# Substitutions in a nanobody designed against a gluconate 2-dehydrogenase subunit 3 family protein

The target is a gluconate 2-dehydrogenase subunit 3 family protein from Alphaproteobacteria, possibly a single domain of it: MTDPRLTALIDTLLPGDGGDWPSAGALGLGPRMAEMAALAPGGSEALEGVLAGLPEGFAEAAPEEREAALTALEEADPARFGKVVTAGYNAYYTTPAVRDVIERLTGYENRPPQPKGYELPPFDERLLETVRARGPIWRAAPE

The starting binder is a 113-residue nanobody (VHH): QVQLVESGGGLVQPGRSLRLSCAASGYLIEFLFMAWYRQAPGKQRELVASIDVGGSTDYADSVKGRFTISRDNGKNTVYLQMNSLKPEDTAVYYCNVGFSEYWGQGTQVTVSS

Modelled complex:
Amino acid sequence: MTDPRLTALIDTLLPGDGGDWPSAGALGLGPRMAEMAALAPGGSEALEGVLAGLPEGFAEAAPEEREAALTALEEADPARFGKVVTAGYNAYYTTPAVRDVIERLTGYENRPPQPKGYELPPFDERLLETVRARGPIWRAAPE
Amino acid sequence: QVQLVESGGGLVQPGRSLRLSCAASGYLIEFLFMAWYRQAPGKQRELVASIDVGGSTDYADSVKGRFTISRDNGKNTVYLQMNSLKPEDTAVYYCNVGFSEYWGQGTQVTVSS
Repeated sequence: MTDPRLTALIDTLLPGDGGDWPSAGALGLGPRMAEMAALAPGGSEALEGVLAGLPEGFAEAAPEEREAALTALEEADPARFGKVVTAGYNAYYTTPAVRDVIERLTGYENRPPQPKGYELPPFDERLLETVRARGPIWRAAPE
Repeated sequence: QVQLVESGGGLVQPGRSLRLSCAASGYLIEFLFMAWYRQAPGKQRELVASIDVGGSTDYADSVKGRFTISRDNGKNTVYLQMNSLKPEDTAVYYCNVGFSEYWGQGTQVTVSS
């Protein structure tokens, strides 16, 4: 059974943009975030610590209240919170639904590697700006 | 389809340096945990170096101080700078993204007199 606090946590980190980028909560990625945390050293302990620090009613709180709670937890222990952000991002940006978004936005054709070494298309910096400008993915992109 | 392409391997003498590259398609490496693994003949694949989303790095004890992982988000590429190479560094080197099950073909590094 999915812990509603896990779902709310990852959805606050990765809420989507109402357009091309789905919310992590709508994708049901709470369990995947826990799996990603468990693969990293200290990641499960970090996730447990952040969950334990959530205020009562976090899962039912308004988005602004969730964001404020997570901001406080990040400020209290940035290293611990960073492990949770990493787990959430790994869960989101490796899941097929989000990889499909990346493929559509970049125009990348899905084809096998070329025999001589595949030269990838130049990465479109505008895609990075779009992702960073999605609003509150857990931090507006650092400068 | 996701593609990870490792390059930069070769045959070098002990004490020399190499820089490996891992180019990615279908991922945004800026937002992912990235790692280099290696596998020598007859051994299990082992973690060599990693870089998390916030840029914090970690290294296997056997390479600490000699290897440096880094990334260039503008090129969507992760690097492994390998200095002071030793024969025991001989292996196929693989990059991995986000602890996923997807692996590239790897790049061979051979350190021999």

The starting site is largely helical. The nanobody's CDR1 lies across target residues that include Tyr89, Asn90, Tyr93 and Arg132, while CDR2 touches Thr86 and Tyr89 and CDR3 reaches Leu39 and Ala40. Numbering is sequential along each chain and follows no antibody scheme. All structures and binding effects are computed, not measured. Each variant is compared with the parent sequence, the best design up to that point.

(1) L28Y replaces a CDR1 leucine that rests against target Tyr93, Ile102, Phe123 and Val131. Predicted affinity decreases sharply, and the parent is kept. The variant has no reliable binding mode, perhaps because a large, rigid phenol fits this hydrophobic patch poorly.

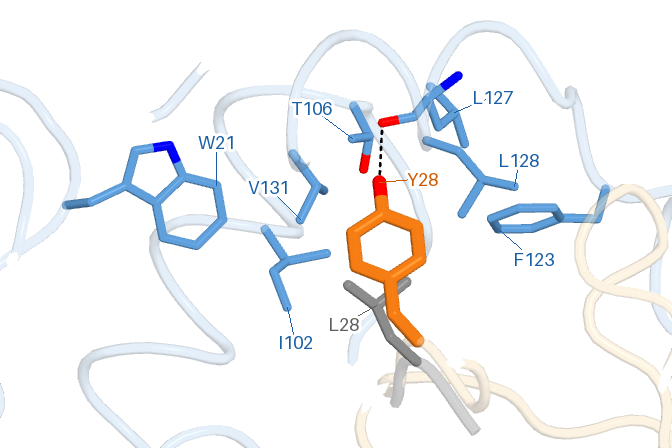
L28Y near target Ile102, Phe123 and Val131, with the old side chain in gray, the new one in orange and target residues in blue. Here and below, any dashes link polar atoms that lie close in one sampled model; the text goes by what most predictions agree on, which may be fewer bonds.

(2) L32A shortens a CDR1 leucine that contacts target Asn90 and Tyr93, and G98E replaces a CDR3 glycine that grazes target Met36 and Asn90. The pair is predicted to be very harmful and is dropped. No dependable complex emerges. Lost packing or a charged side chain in a tight space could each be responsible.

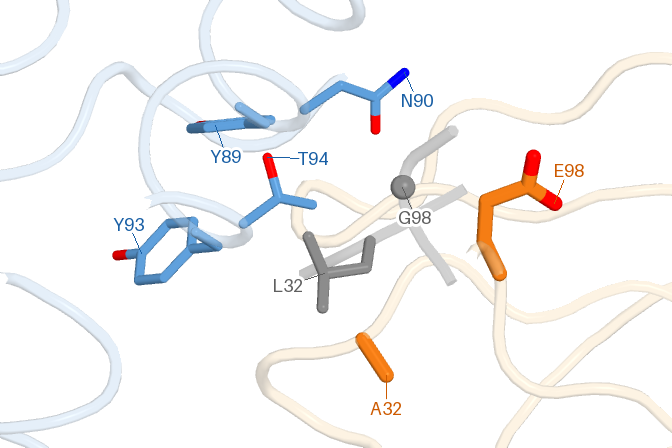
L32A and G98E with target Tyr89, Asn90, Tyr93 and Thr94.

(3) Y27P replaces a CDR1 tyrosine lying on target Thr94 and Arg99, while G54D changes a CDR2 glycine with no stable target contact. The variant outperforms the parent in silico and replaces it. The nanobody shifts, placing Pro27 against target Ile102, Thr106, Tyr108 and Leu128, and its framework against the Arg111–Pro113 loop. Asp54 makes no stable contact. The new packing may explain the gain, but the substitutions are not tested separately.

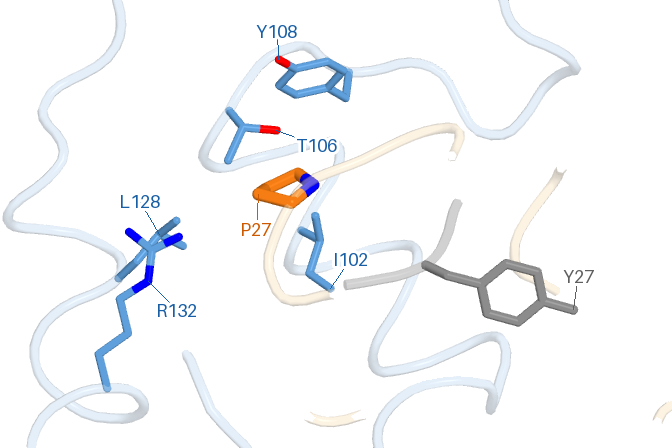
Y27P with target Ile102, Thr106, Tyr108 and Leu128, the old binder superimposed on the new pose.

(4) L28H alters the leucine now nestled among target Trp21, Tyr93, Ile102, Leu128, Val131 and Arg132. F33M replaces a CDR1 phenylalanine that touches target Thr86 and hydrogen-bonds through its backbone to Asn90. Together they are expected to reduce affinity greatly, and neither is retained. In a shifted pose, His28 bonds to the target's Arg134 backbone but keeps only Tyr93 and Ile102 of its former partners. Met33 preserves the old contacts and adds target Ala40, so the polar histidine is the likelier cause.

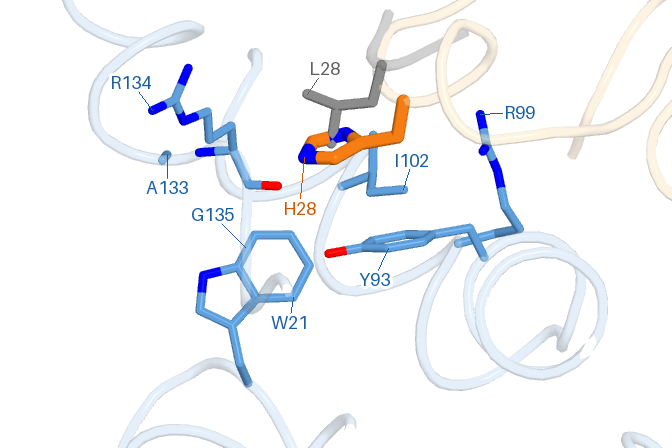
L28H with target Trp21, Tyr93, Ile102 and Arg134.

(5) E30D shortens the CDR1 glutamate that forms a salt bridge with target Arg132. The variant underperforms badly in silico and is discarded. The bridge survives, but the pose moves and binder Pro27 and Leu28 lose target Leu128. The shorter acid may reach its partner only at the expense of neighboring packing.

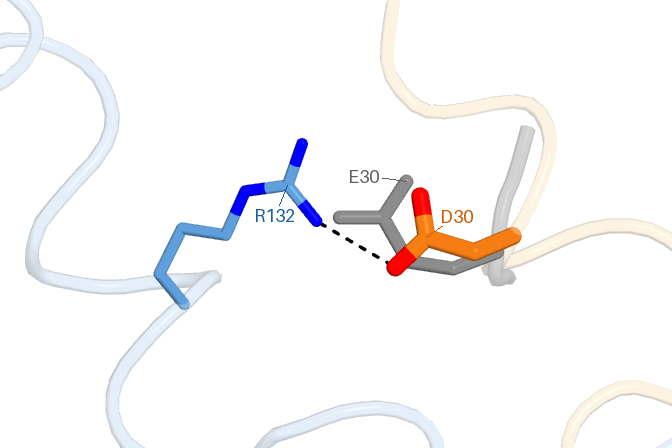
E30D with target Arg132.

(6) F33S removes the ring resting on target Thr86, at the position whose backbone bonds to Asn90. Predicted affinity increases, and this variant becomes the parent. Ser33 keeps the backbone bond and adds a side-chain hydrogen bond to Asn90. As the pose adjusts, binder Phe31 loses target Tyr89 and Val131. A small hydroxyl appears to suit the asparagine's polar amide better than a neighboring aromatic ring does.

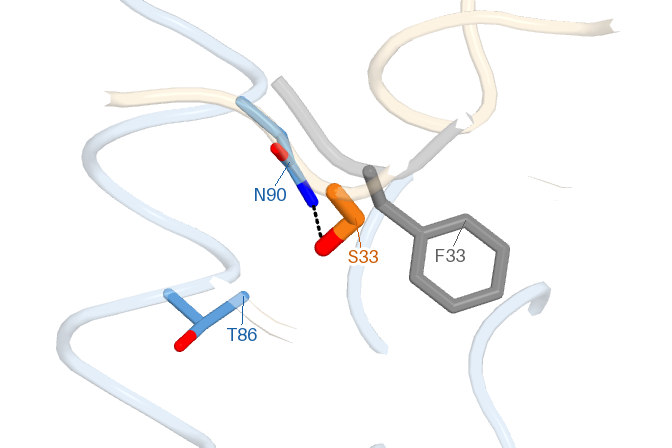
F33S with target Thr86 and Asn90.

(7) L28G removes the side chain contacting target Tyr93, Ile102, Leu128 and Val131, and F99A trims a CDR3 phenylalanine lying on target Leu39 and Ala40. The combination is predicted to be harmful, so the parent stands. Gly28 only brushes target Arg99 and Leu128, while Ala99 retains Leu39 alone. Reduced hydrophobic burial at either position could account for the decline.

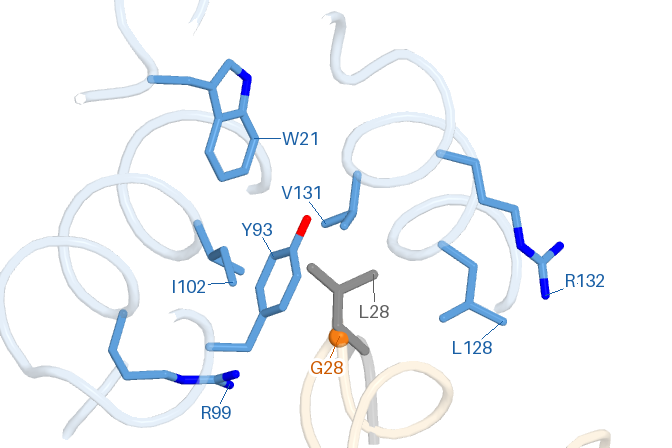
L28G with target Tyr93, Ile102, Leu128 and Val131.

(8) G26D changes a CDR1 glycine in faint contact with target Arg99, and D52Y replaces a CDR2 aspartate touching target Thr86. A large decrease in predicted affinity follows, and both are dropped. Asp26 forms a salt bridge with Arg99, but binder Pro27 loses its backbone bond to that arginine. Tyr52 contacts target Ala40 instead of Thr86, and binder Leu47 leaves target Pro41. These exchanges do not clearly explain so large a loss.

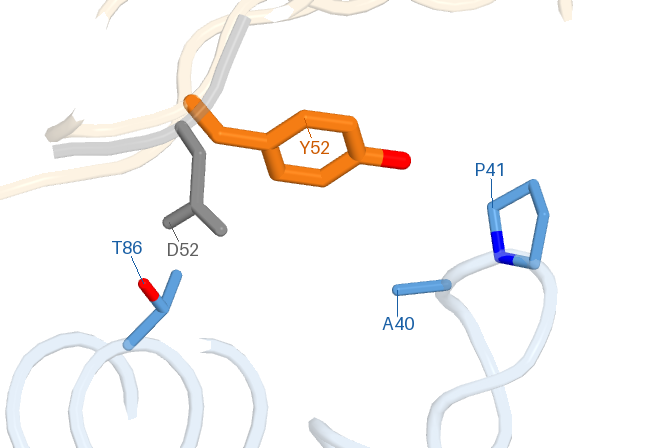
D52Y with target Ala40, Pro41 and Thr86.

(9) P27Y restores tyrosine in place of the proline that contacts target Ile102, Thr106, Tyr108 and Leu128 and bonds through its backbone to Arg99. F31R replaces a CDR1 phenylalanine now touching only target Tyr93. The pair is expected to enhance affinity and is carried forward. Tyr27 lies against Arg99. Arg31 stretches along target Tyr89, Tyr93 and Ile137, hydrogen-bonding to Tyr93 and to the backbone of Arg132, Gly135 and Pro136. Guanidinium groups suit backbone carbonyls, making this network a plausible source of the gain, although it is not isolated.

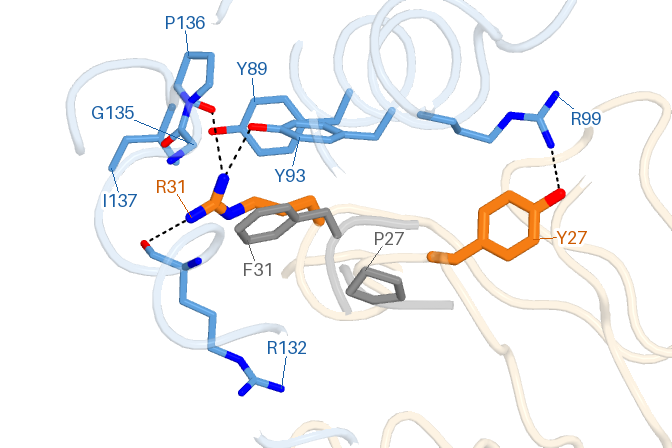
F31R and P27Y with target Tyr89, Tyr93, Arg99, Arg132, Gly135, Pro136 and Ile137.

(10) L32W enlarges the leucine on target Asn90 and Tyr93, while S33F reverts the serine bonded to Asn90. The variant falls far short of the parent in silico and is set aside. Its placement is unreliable. Two bulky rings may crowd the helix, and phenylalanine cannot supply serine's side-chain bond.

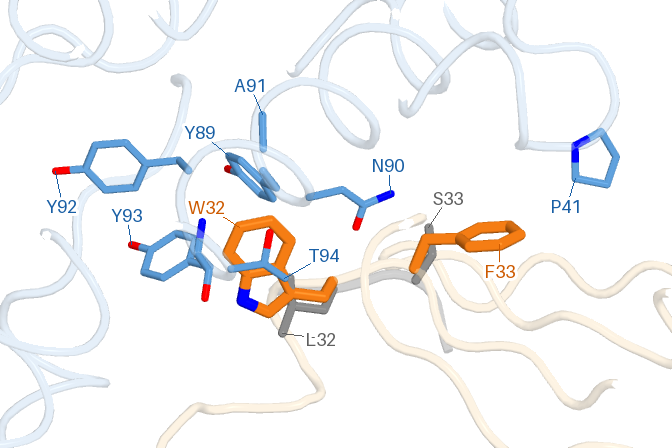
L32W and S33F near target Tyr89, Asn90 and Tyr93, the variant superimposed on the parent's pose.

(11) R31G removes the arginine bonded to target Tyr93 and the backbone around Gly135. F99M replaces the ring that now covers target Leu39, Ala40 and Pro41. Predicted affinity drops steeply, leaving the parent unchanged. No credible binding mode remains. Losing the arginine's network is a likely cause, though methionine may contribute.

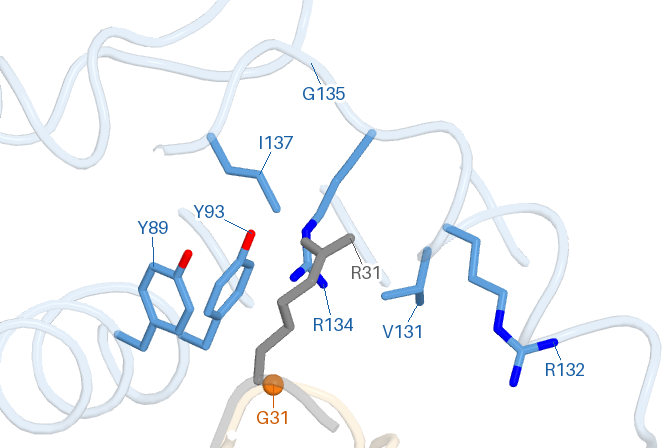
R31G with target Tyr89, Tyr93, Arg132, Gly135 and Ile137.

(12) L28P replaces the leucine, whose remaining partner is target Leu128, and G98K replaces the glycine skimming target Met36, Asn90 and Thr94. This pair is predicted to be highly harmful and is not kept. The complex cannot be modelled with confidence. Proline may distort CDR1, or lysine may lack room.

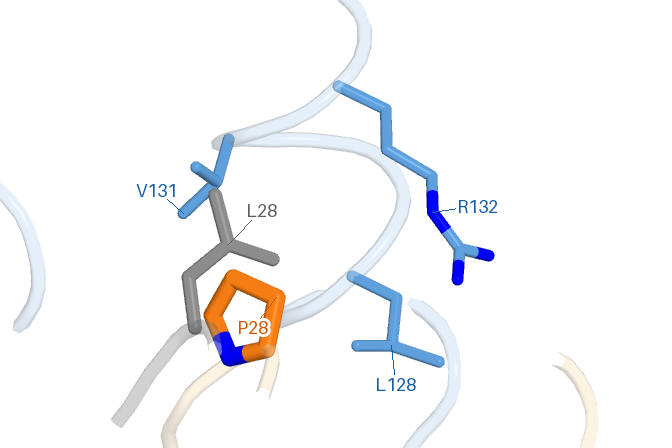
L28P with target Leu128, Val131 and Arg132.

(13) R31Y exchanges the arginine lying along target Tyr89, Tyr93 and Ile137, and E101D shortens a CDR3 glutamate salt-bridged to target Arg32. The substitutions are expected to reduce affinity substantially, and the parent is retained. Tyr31 preserves the packing but none of the hydrogen bonds, while Asp101 has no stable target contact. Both losses suggest that these polar interactions need long side chains.

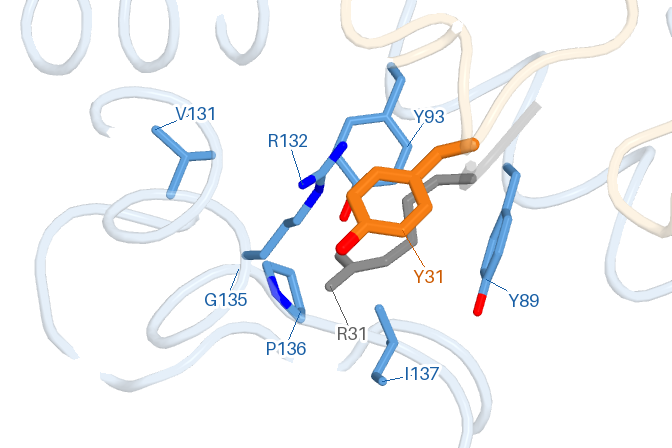
R31Y with target Tyr89, Tyr93, Gly135, Pro136 and Ile137.

(14) E30Y replaces the glutamate paired with target Arg132, and F99I replaces the ring on target Leu39, Ala40 and Pro41. In silico, the variant underperforms by a wide margin and is dropped. Tyr30 contacts target Leu128, Val131 and Arg132 without a salt bridge, Ile99 misses Pro41, and the shifted CDR3 loses packing on target Thr94. The added hydrophobic contacts apparently fail to compensate.

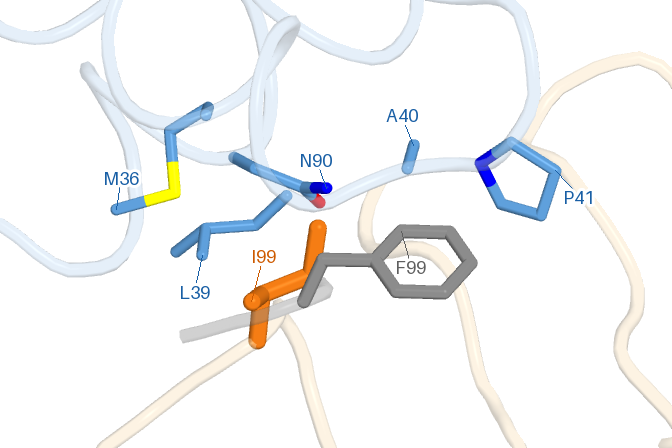
F99I with target Leu39, Ala40 and Pro41.

(15) G98N adds a side chain to the glycine beside target Met36, Asn90 and Thr94. Predicted affinity decreases markedly, so glycine stays. Asn98 only grazes target Leu39, and the pose shifts, pulling binder Leu47 and Asp58 off target Pro41 and binder Val97 off Thr94. Glycine probably permits a close approach or backbone shape that larger residues prevent.

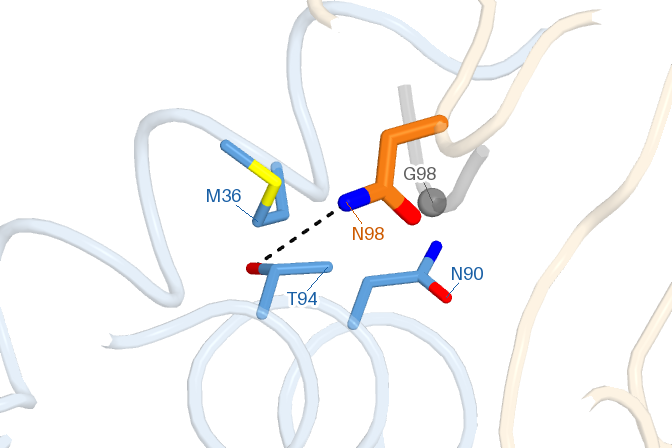
G98N with target Met36, Asn90 and Thr94.

(16) S50R lengthens a CDR2 serine that lightly touches target Pro41, and G98V replaces the glycine near target Met36, Asn90 and Thr94. The pair is predicted to be strongly harmful and is discarded. Arg50 bonds to the target's Leu39 backbone and touches Ala40, whereas Val98 has no stable contact. The pose shifts, separating binder Leu32 from target Asn90 and binder Leu47 and Asp58 from Pro41. The resemblance to G98N suggests that valine contributes.

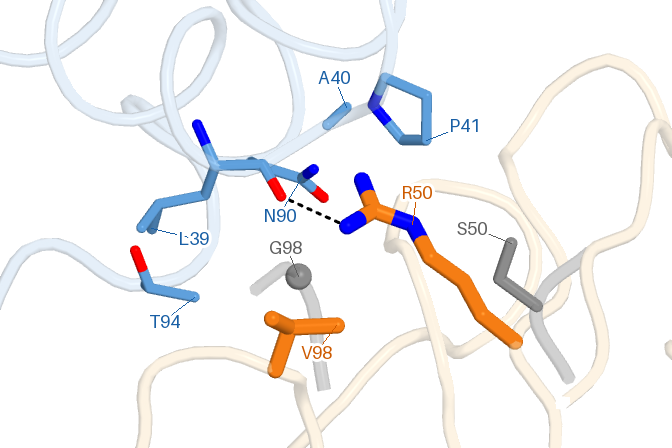
S50R and G98V with target Leu39, Ala40, Pro41, Asn90 and Thr94.

The best design overall is variant 9: QVQLVESGGGLVQPGRSLRLSCAASGYLIERLSMAWYRQAPGKQRELVASIDVDGSTDYADSVKGRFTISRDNGKNTVYLQMNSLKPEDTAVYYCNVGFSEYWGQGTQVTVSS

It differs from the start by F31R, F33S and G54D, position 27 having returned to tyrosine. It greatly outperforms the starting nanobody in silico, and its interface is predicted with confidence.

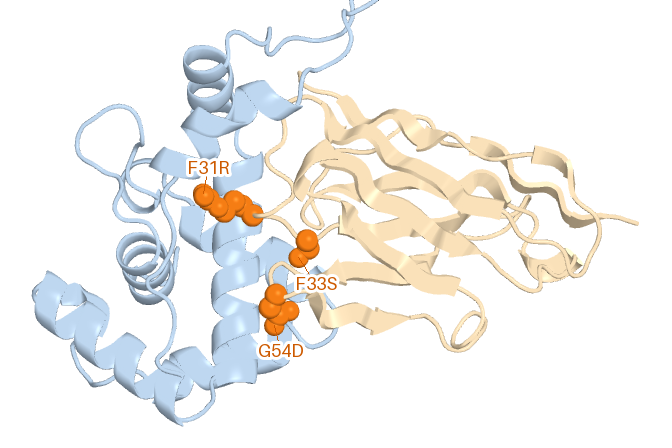
The final complex, with the target in pale blue, the binder in pale orange and side chains that differ from the start as orange spheres.

For this target, the predictions favor an interface centered on CDR1. Binder position 31 suits an arginine that lies along target Tyr89 and Tyr93 and bonds to the backbone around Gly135. Position 33 suits a small hydroxyl facing target Asn90, and position 30 a full-length glutamate for target Arg132. Leucines at 28 and 32 supply packing on target Leu128 and Tyr93, respectively. In CDR3, the predictions favor glycine at 98, phenylalanine at 99 over target Leu39–Pro41, and glutamate at 101 for target Arg32. Evidence for positions 31, 32, 99 and 101 comes only from paired substitutions, and Asp54 has no demonstrated role. The predictions disfavor shortening the glutamates, replacing the leucines, adding a side chain at 98, and gaining a single polar contact at the cost of surrounding packing.